# A minibinder against a DUF4365 domain-containing protein

The surface at issue on this target, a DUF4365 domain-containing protein from Thermomonosporaceae, is a patch of strands and flanking loops that mixes nonpolar and charged side chains. All structures and binding effects described here are computed predictions, not measurements.

Target sequence: MTPGGEASRFVDRRNHQGGYGEAFVRVLVAAAGLRLAKPEPDLDGIDFCLWPDRVGSLRGARSVPINVQVKSDSVADEDATHWRYRLEVPHFNALADPETVFPTYLFLVVVPRDVDEYAMATPDGMLLRRAAYWHSLQGKDLITDAAKGAKKRVCVPKANLLTVDSLRTLVSAPHTRVEAS

Starting binder, 71 residues: MEIILRLPLRVPGEPDRIIVIDVSRREEGGKVIYDVDVYPDEGSKKPNFILNMSKEELRDFLAHLQAAFES

Predicted structure:
């Protein structure tokens, strides 16, 4: 009798996958010298609010806090230039909403299908697999007539790799636009 | 719990849109915590969301926020 199957492994991976993806983002945020808070209430759509602290390289820079939704994906649906992800319509609308108070981004964490491949720790350092990408949906048309549980496909550019440097840039970009005065 | 600071901020490029930041202070377990209520406009009765932060975090948050919305 062979226990387990793809259905059983899939269920376990989903719970583990979400926790790993969040941790991946938290490592980048810490390395970027940003503070992180979870907005209350914990509504669909926004997982973190990020802003600089004095430890990072943003000393003296002006920035606007940003809101972030984190999603993890092991399906790896892609073409040459984009990751394709199916986002719950309420989460899509939260990211697309033109009335958001702060700039709001999707952080898509692409993770291995095999959970044993998530992280490798050695005396020289830790490799976290695979990569995260940012995307803005701000200004896209809201979806108001979707059935419960409907999803919207979004295409996340592979060029939008989330790194310590690009994360710092996201926090600083609204600052650049409003600093013109 | 009393509001210690209320900041109406004009959204750049949207002169009729004003967001409101309310800051209140509380103590919990001997620590001072600041609750930052973020409202999408002046007429809103409920905040869009609330952030909890330390004094140092609040200082950084408000400084960056005010600089971004001063135009």
């Amino acid at each position: 009798m062979t226990p387990g199957g793809e259905a059983s492994r899939f269920v376990d991976r989903r719970n583990h996958q979400g926790g790993y993806g969040e941790a991946f983002v938290r490592v980048l945020v810490a390395a970027a010298g940003l503070r992180l808070a979870k907005p209350e209430p914990d509504l669909d759509g926004i997982d973190f609010c990020l802003w600089p602290d004095r430890v990072g390289s943003l000393r003296g820079a002006r920035s606007v806090p940003i809101n972030v939704q984190v999603k993890s994906d092991s399906v790896a649906d892609e073409d040459a230039t984009h990751w394709r992800y199916r986002l719950e319509v309420p989460h899509f609308n939260a990211l697309a909403d033109p009335e958001t108070v702060f700039p709001t981004y999707l952080f898509l964490v692409v993770v291995p299908r095999d959970v044993d491949e998530y992280a490798m720790a050695t005396p020289d350092g830790m490799l976290l697999r695979r990569a995260a990408y940012w995307h803005s949906l701000q200004g896209k048309d809201l979806i108001t007539d979707a059935a419960k549980g409907a999803k919207k496909r979004v295409c996340v550019p592979k060029a939008n790799l989330l790194t310590v440097d690009s994360l710092r840039t996201l926090v600083s970009a609204p600052h650049t636009r409003v600093e013109a005065s | 719990m009393e509001i210690i600071l209320r900041l109406p901020l004009r959204v750049p490029g949207e002169p009729d849109r004003i967001i409101v930041i309310d800051v209140s202070r509380r103590e919990e377990g001997g620590k001072v915590i600041y609750d930052v209520d973020v409202y999408p406009d002046e007429g809103s009765k409920k905040p869009n969301f609330i952030l909890n932060m330390s004094k140092e975090e609040l200082r950084d948050f408000l400084a960056h926020l005010q600089a971004a919305f001063e135009s």

Each round alters the working design, the best binder so far, and is judged against it. Residues belong to the binder unless marked as the target's.

## The binder's helix and nearby strands

Round 1 tries D60→F with L65→K, which seems to hurt predicted binding. The helix trades an acid for an aromatic ring and a leucine for a charge. Neither the start nor the variant docks convincingly, so contacts cannot explain the result.

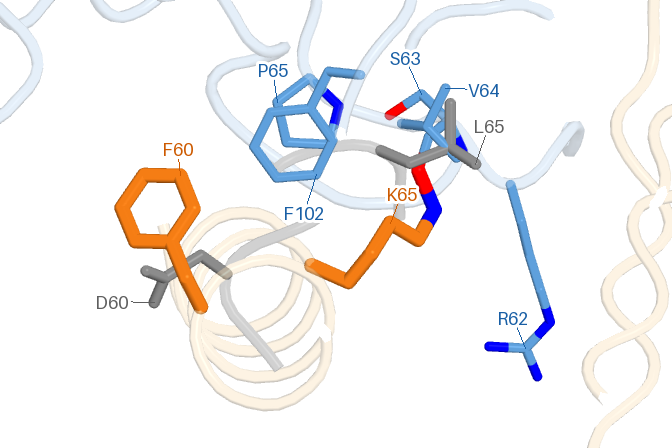
D60→F and L65→K near target R62, S63, V64, P65 and F102, with the old binder overlaid on the new pose, old side chains gray, new ones orange and target residues blue. Each close-up shows one of several predicted models, with close polar atoms joined by dashes; only those that persist from model to model count as bonds in the text.

In round 2, once N52→R and D60→A are made, the modelled interaction stays about level. Strand 4 gains a positive charge and the helix loses a negative one, but the binder's placement remains uncertain. The start is retained.

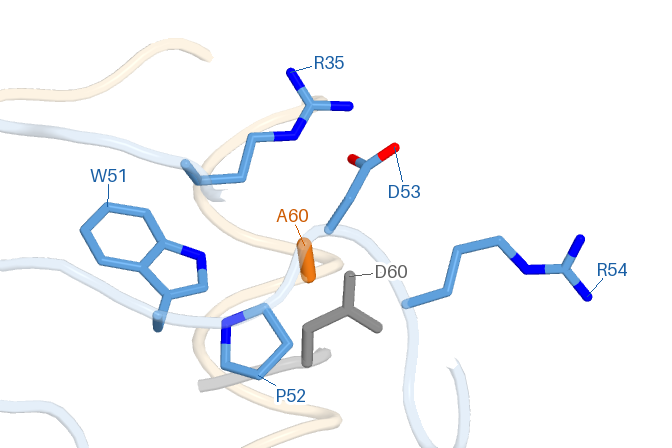
D60→A beside target R35, W51, P52, D53 and R54.

Due to I19→R and E56→L in round 3, the predicted interaction is undermined. A nonpolar position in strand 2 becomes charged, and a charged helix position becomes nonpolar. Without a reliable complex, the cause stays open.

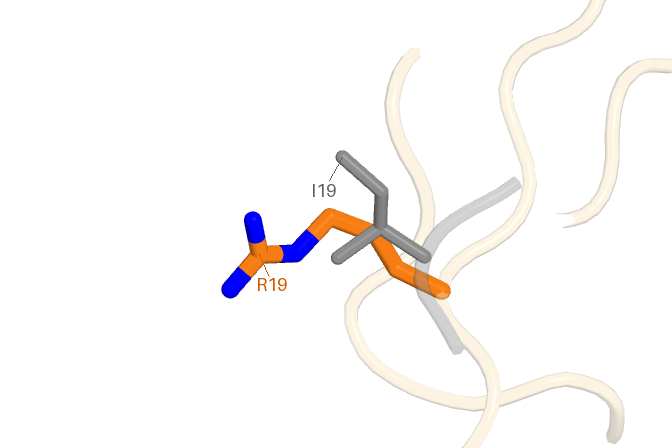
I19→R, with the old binder overlaid on the new pose and no target residue near enough to draw.

Round 4, a quick pass on F61→M with L65→K, suggests weaker computed binding. Both alter hydrophobic helix residues, and again there are no trustworthy contacts to interpret.

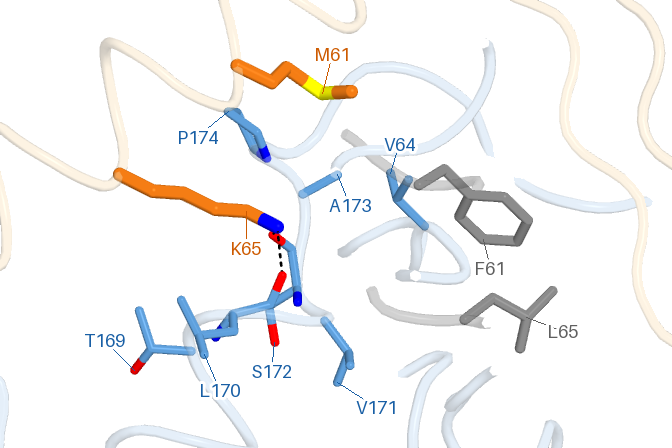
F61→M and L65→K near target V64 and T169 through P174, with the old binder overlaid on the new pose.

Once P40→D and F61→M are made in round 5, the predicted interaction suffers. A rigid loop proline becomes an acid, and the helix loses an aromatic ring. Docking is still unresolved, and neither substitution can be blamed alone.

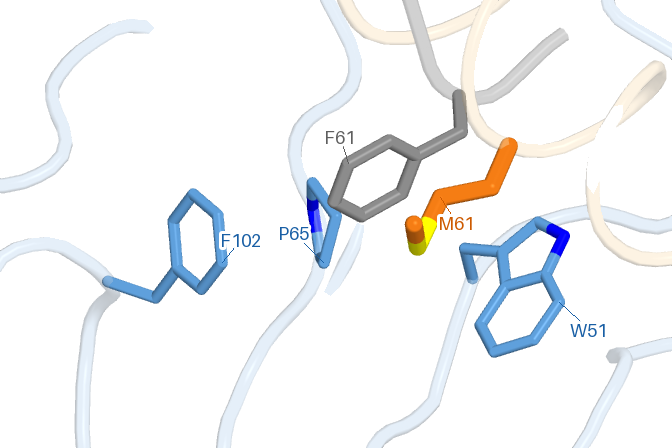
F61→M beside target W51, P65 and F102.

Due to I50→S and H64→T in round 6, the modelled interaction is reinforced, and the binder now takes a well-defined position. S50, in strand 4, forms a backbone-to-backbone hydrogen bond with target E40. On the helix, T64 rests against target P52, V64 and P65, where a compact threonine plausibly fits better than histidine. The credit cannot be divided, and both enter the working design.

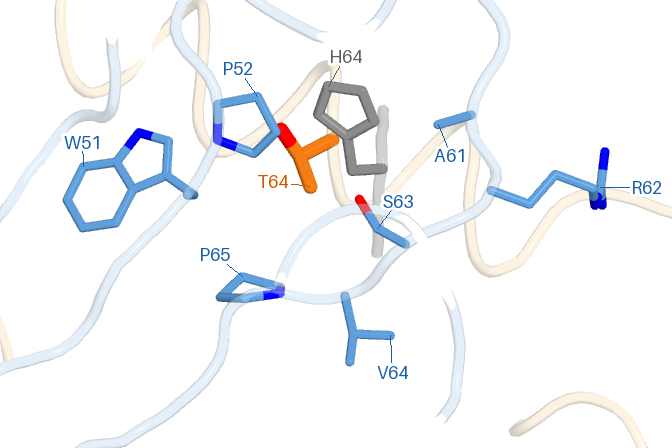
H64→T among target W51, P52 and A61 through P65.

## Around target R35, P39 and W51

Round 7 tries D60→T, which seems to hurt predicted binding badly. D60 lies against target R35, D53 and R54, forming a salt bridge with that R35 and a hydrogen bond to the target's R54 backbone. With threonine, the binder has no dependable placement. Lost charge is one candidate cause, and threonine's branching close to the helix backbone is another.

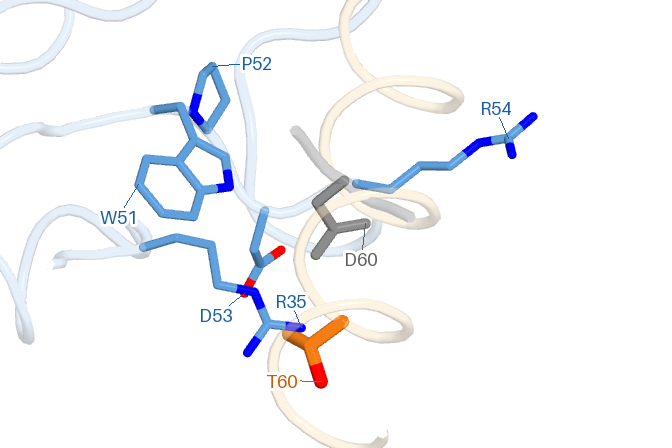
D60→T near target R35 and W51 through R54, with the variant overlaid on the earlier pose.

Once L51→R and L65→A are made in round 8, the computed interaction is severely undermined. L51, in strand 4, nestles against target A37, P39 and C49, while L65, on the helix, meets target P65 and F102. The variant no longer docks reliably. Charging one nonpolar contact while shrinking the other probably disrupts the hydrophobic interface.

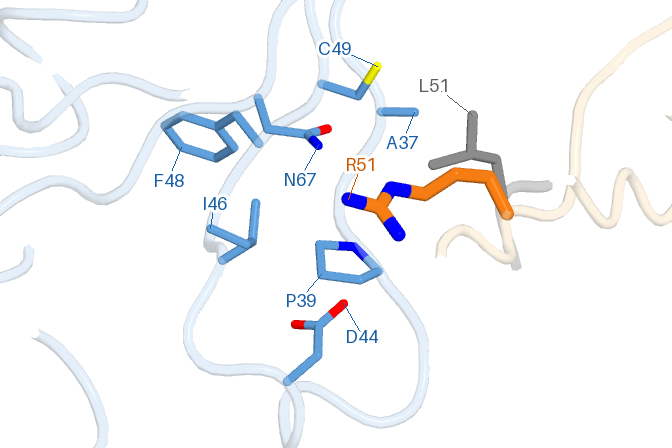
L51→R among target A37, P39, F48, C49 and N67.

With V38→L and S50→N in round 9, the predicted interaction is largely undisturbed. Position 38, in strand 3, shifts its contact from target V101 to target F102. N50 keeps the bond to target E40, which makes sense for a bond between backbones. Neither substitution is kept.

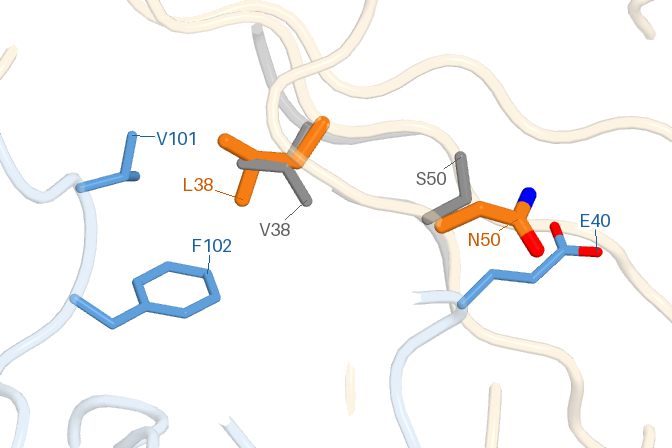
S50→N and V38→L with target E40, V101 and F102.

Round 10, a quick pass on D60→S, seems neutral for predicted binding. Serine gives up the aspartate's contacts but hydrogen-bonds to target W51. A63 also reaches target V55, and R59 is no longer close to the like-charged target R35. The salt bridge thus looks replaceable, suggesting that threonine's trouble is shape more than charge. The working design keeps D60.

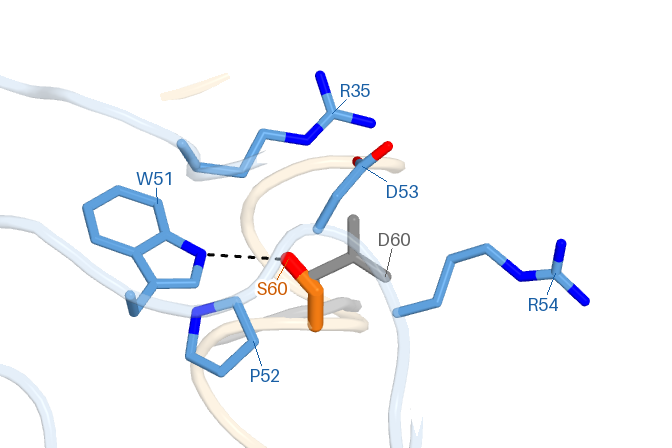
D60→S beside target R35, W51, P52, D53 and R54.

## The target's loops at S63 and V101, and the strands nearby

Once A67→S is made in round 11, the modelled interaction is greatly strengthened. The helix alanine only grazes target A61 and R62. Serine hydrogen-bonds through its backbone to target R62, and also bonds to the backbone and side chain of target S63. A small hydroxyl group appears well suited to this polar loop. Elsewhere, T64 meets target W51 and F69 meets target F102, although D60 nears the like-charged target D53. S67 is carried forward.

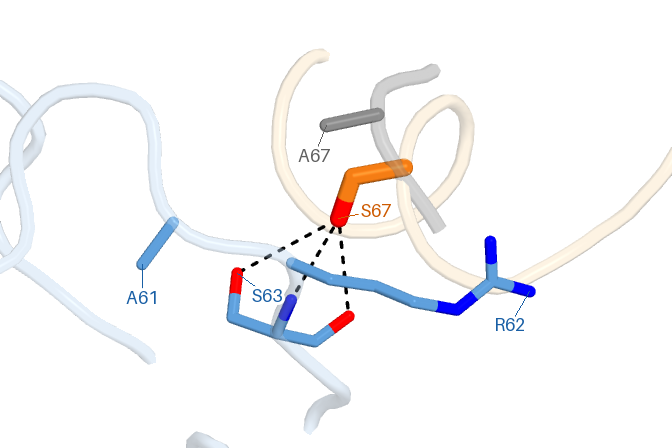
A67→S beside target A61, R62 and S63.

Due to R17→E and E57→D in round 12, the predicted interaction is sharply undermined. Loop residue R17 hydrogen-bonds to the backbone of target E99, whereas E17 puts a negative charge beside that acid. On the helix, D57 keeps the backbone bond to target W51 and gains a salt bridge with target R35. S67, meanwhile, loses its bond to the target's S63 side chain. Repulsion at position 17 is a plausible cause, but it is not tested alone.

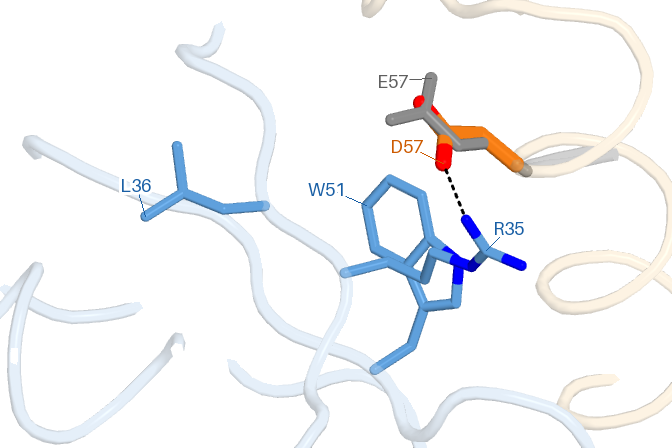
E57→D beside target R35, L36 and W51.

Round 13 tries M53→L, which seems neutral for computed binding. Either hydrophobic side chain lets this strand 4 position lean on target W51. Changes elsewhere may cancel out: N48 reaches target V101 and L51 trades target A37 for target W51, while F69 loses target F102 and S67 loses the target's S63 side chain. The working design is unchanged.

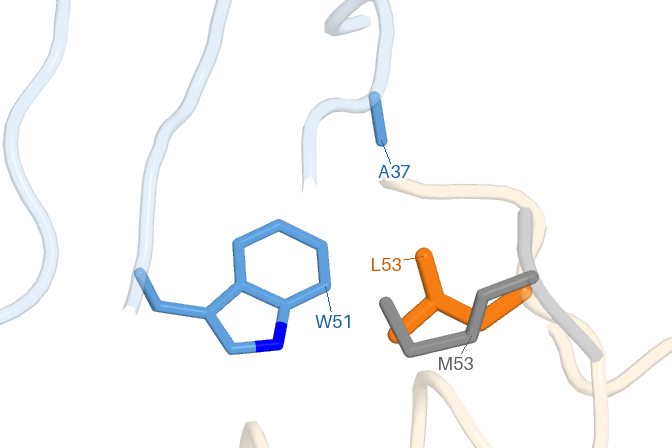
M53→L beside target A37 and W51.

Once P40→Y and M53→L are made together in round 14, the predicted interaction is strengthened. The loop proline hardly reaches target V101, but tyrosine spreads across target T100, V101 and F102 and hydrogen-bonds to the backbone of the last. L53 still rests on target W51. Among other shifts, F49 gains target N67, and F69 gains target V101 as V38 loses it. Since M53→L alone is neutral, tyrosine probably supplies the benefit, offering both a broad ring and a polar tip. Both substitutions join the working design.

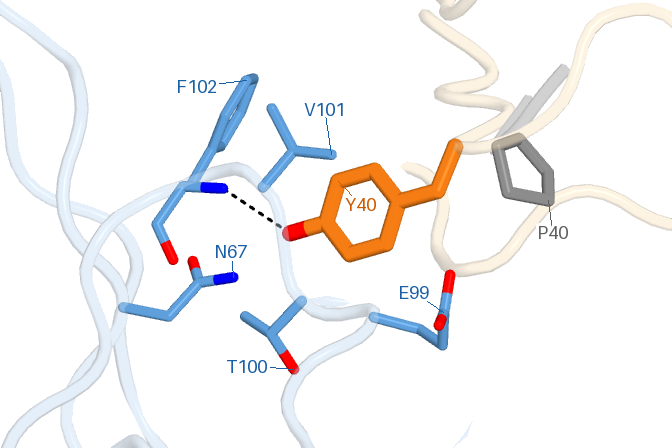
P40→Y with target N67 and E99 through F102.

Due to N48→W and S67→Y in round 15, the modelled interaction is heavily undermined. N48, in strand 4, only brushes target L43, while S67 bonds to target R62 and S63. With large aromatics at both sites, the docking becomes uncertain. Tyrosine may crowd the target's loop, though tryptophan could also contribute.

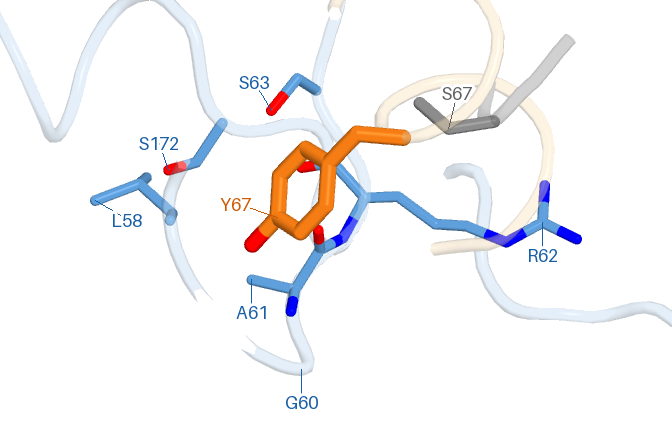
S67→Y near target L58, G60 through S63, and S172, with the variant overlaid on the earlier pose.

Round 16 revisits D60→S, which again seems neutral for predicted binding. Serine touches target D53 and hydrogen-bonds to target W51, perhaps offsetting the lost links to target R35 and R54. E57 loses its backbone bond to target W51. D60 stays.

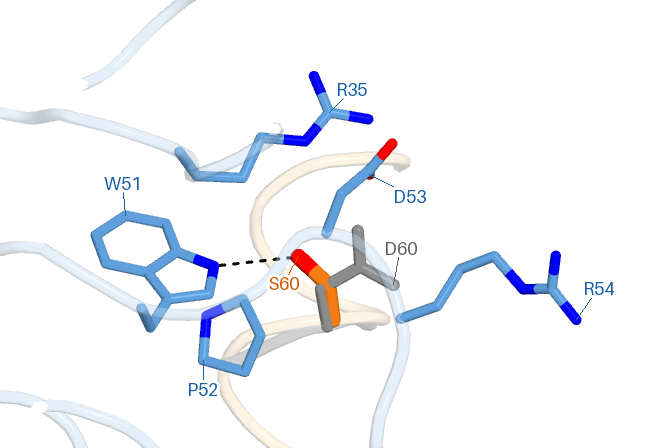
D60→S with target R35 and W51 through R54.

## The whole interface

The best design is the one from round 14, carrying P40→Y, I50→S, M53→L, H64→T and A67→S. It is predicted to bind far better than the start, with a confidently modelled interface.

Final sequence: MEIILRLPLRVPGEPDRIIVIDVSRREEGGKVIYDVDVYYDEGSKKPNFSLNLSKEELRDFLATLQSAFES

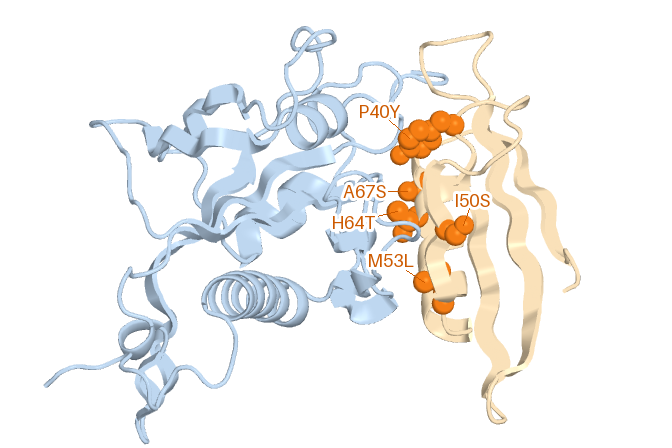
The final complex, with the target pale blue, the binder pale orange and side chains that differ from the start as orange spheres.

The predictions favor a hydrophobic center, with F49, L51, L53, F61 and L65 covering target P39, C49, W51, P65 and F102. Position 53 accepts methionine or leucine. Tyrosine at 40 extends this packing over the target's V101 loop, alongside V11, I19, V38 and F69.

Around that center, they favor small polar residues: serine at 67 for the target's R62 and S63, and threonine at 64 together with serine at 50, whose backbone pairs with target E40. Arginine at 17 complements target E99, and either aspartate or serine serves at 60.

They disfavor threonine at 60. With less certainty, because these substitutions come in pairs, they also argue against charging or shrinking the hydrophobic center, placing an acid beside target E99, and putting bulky aromatics at 48 and 67.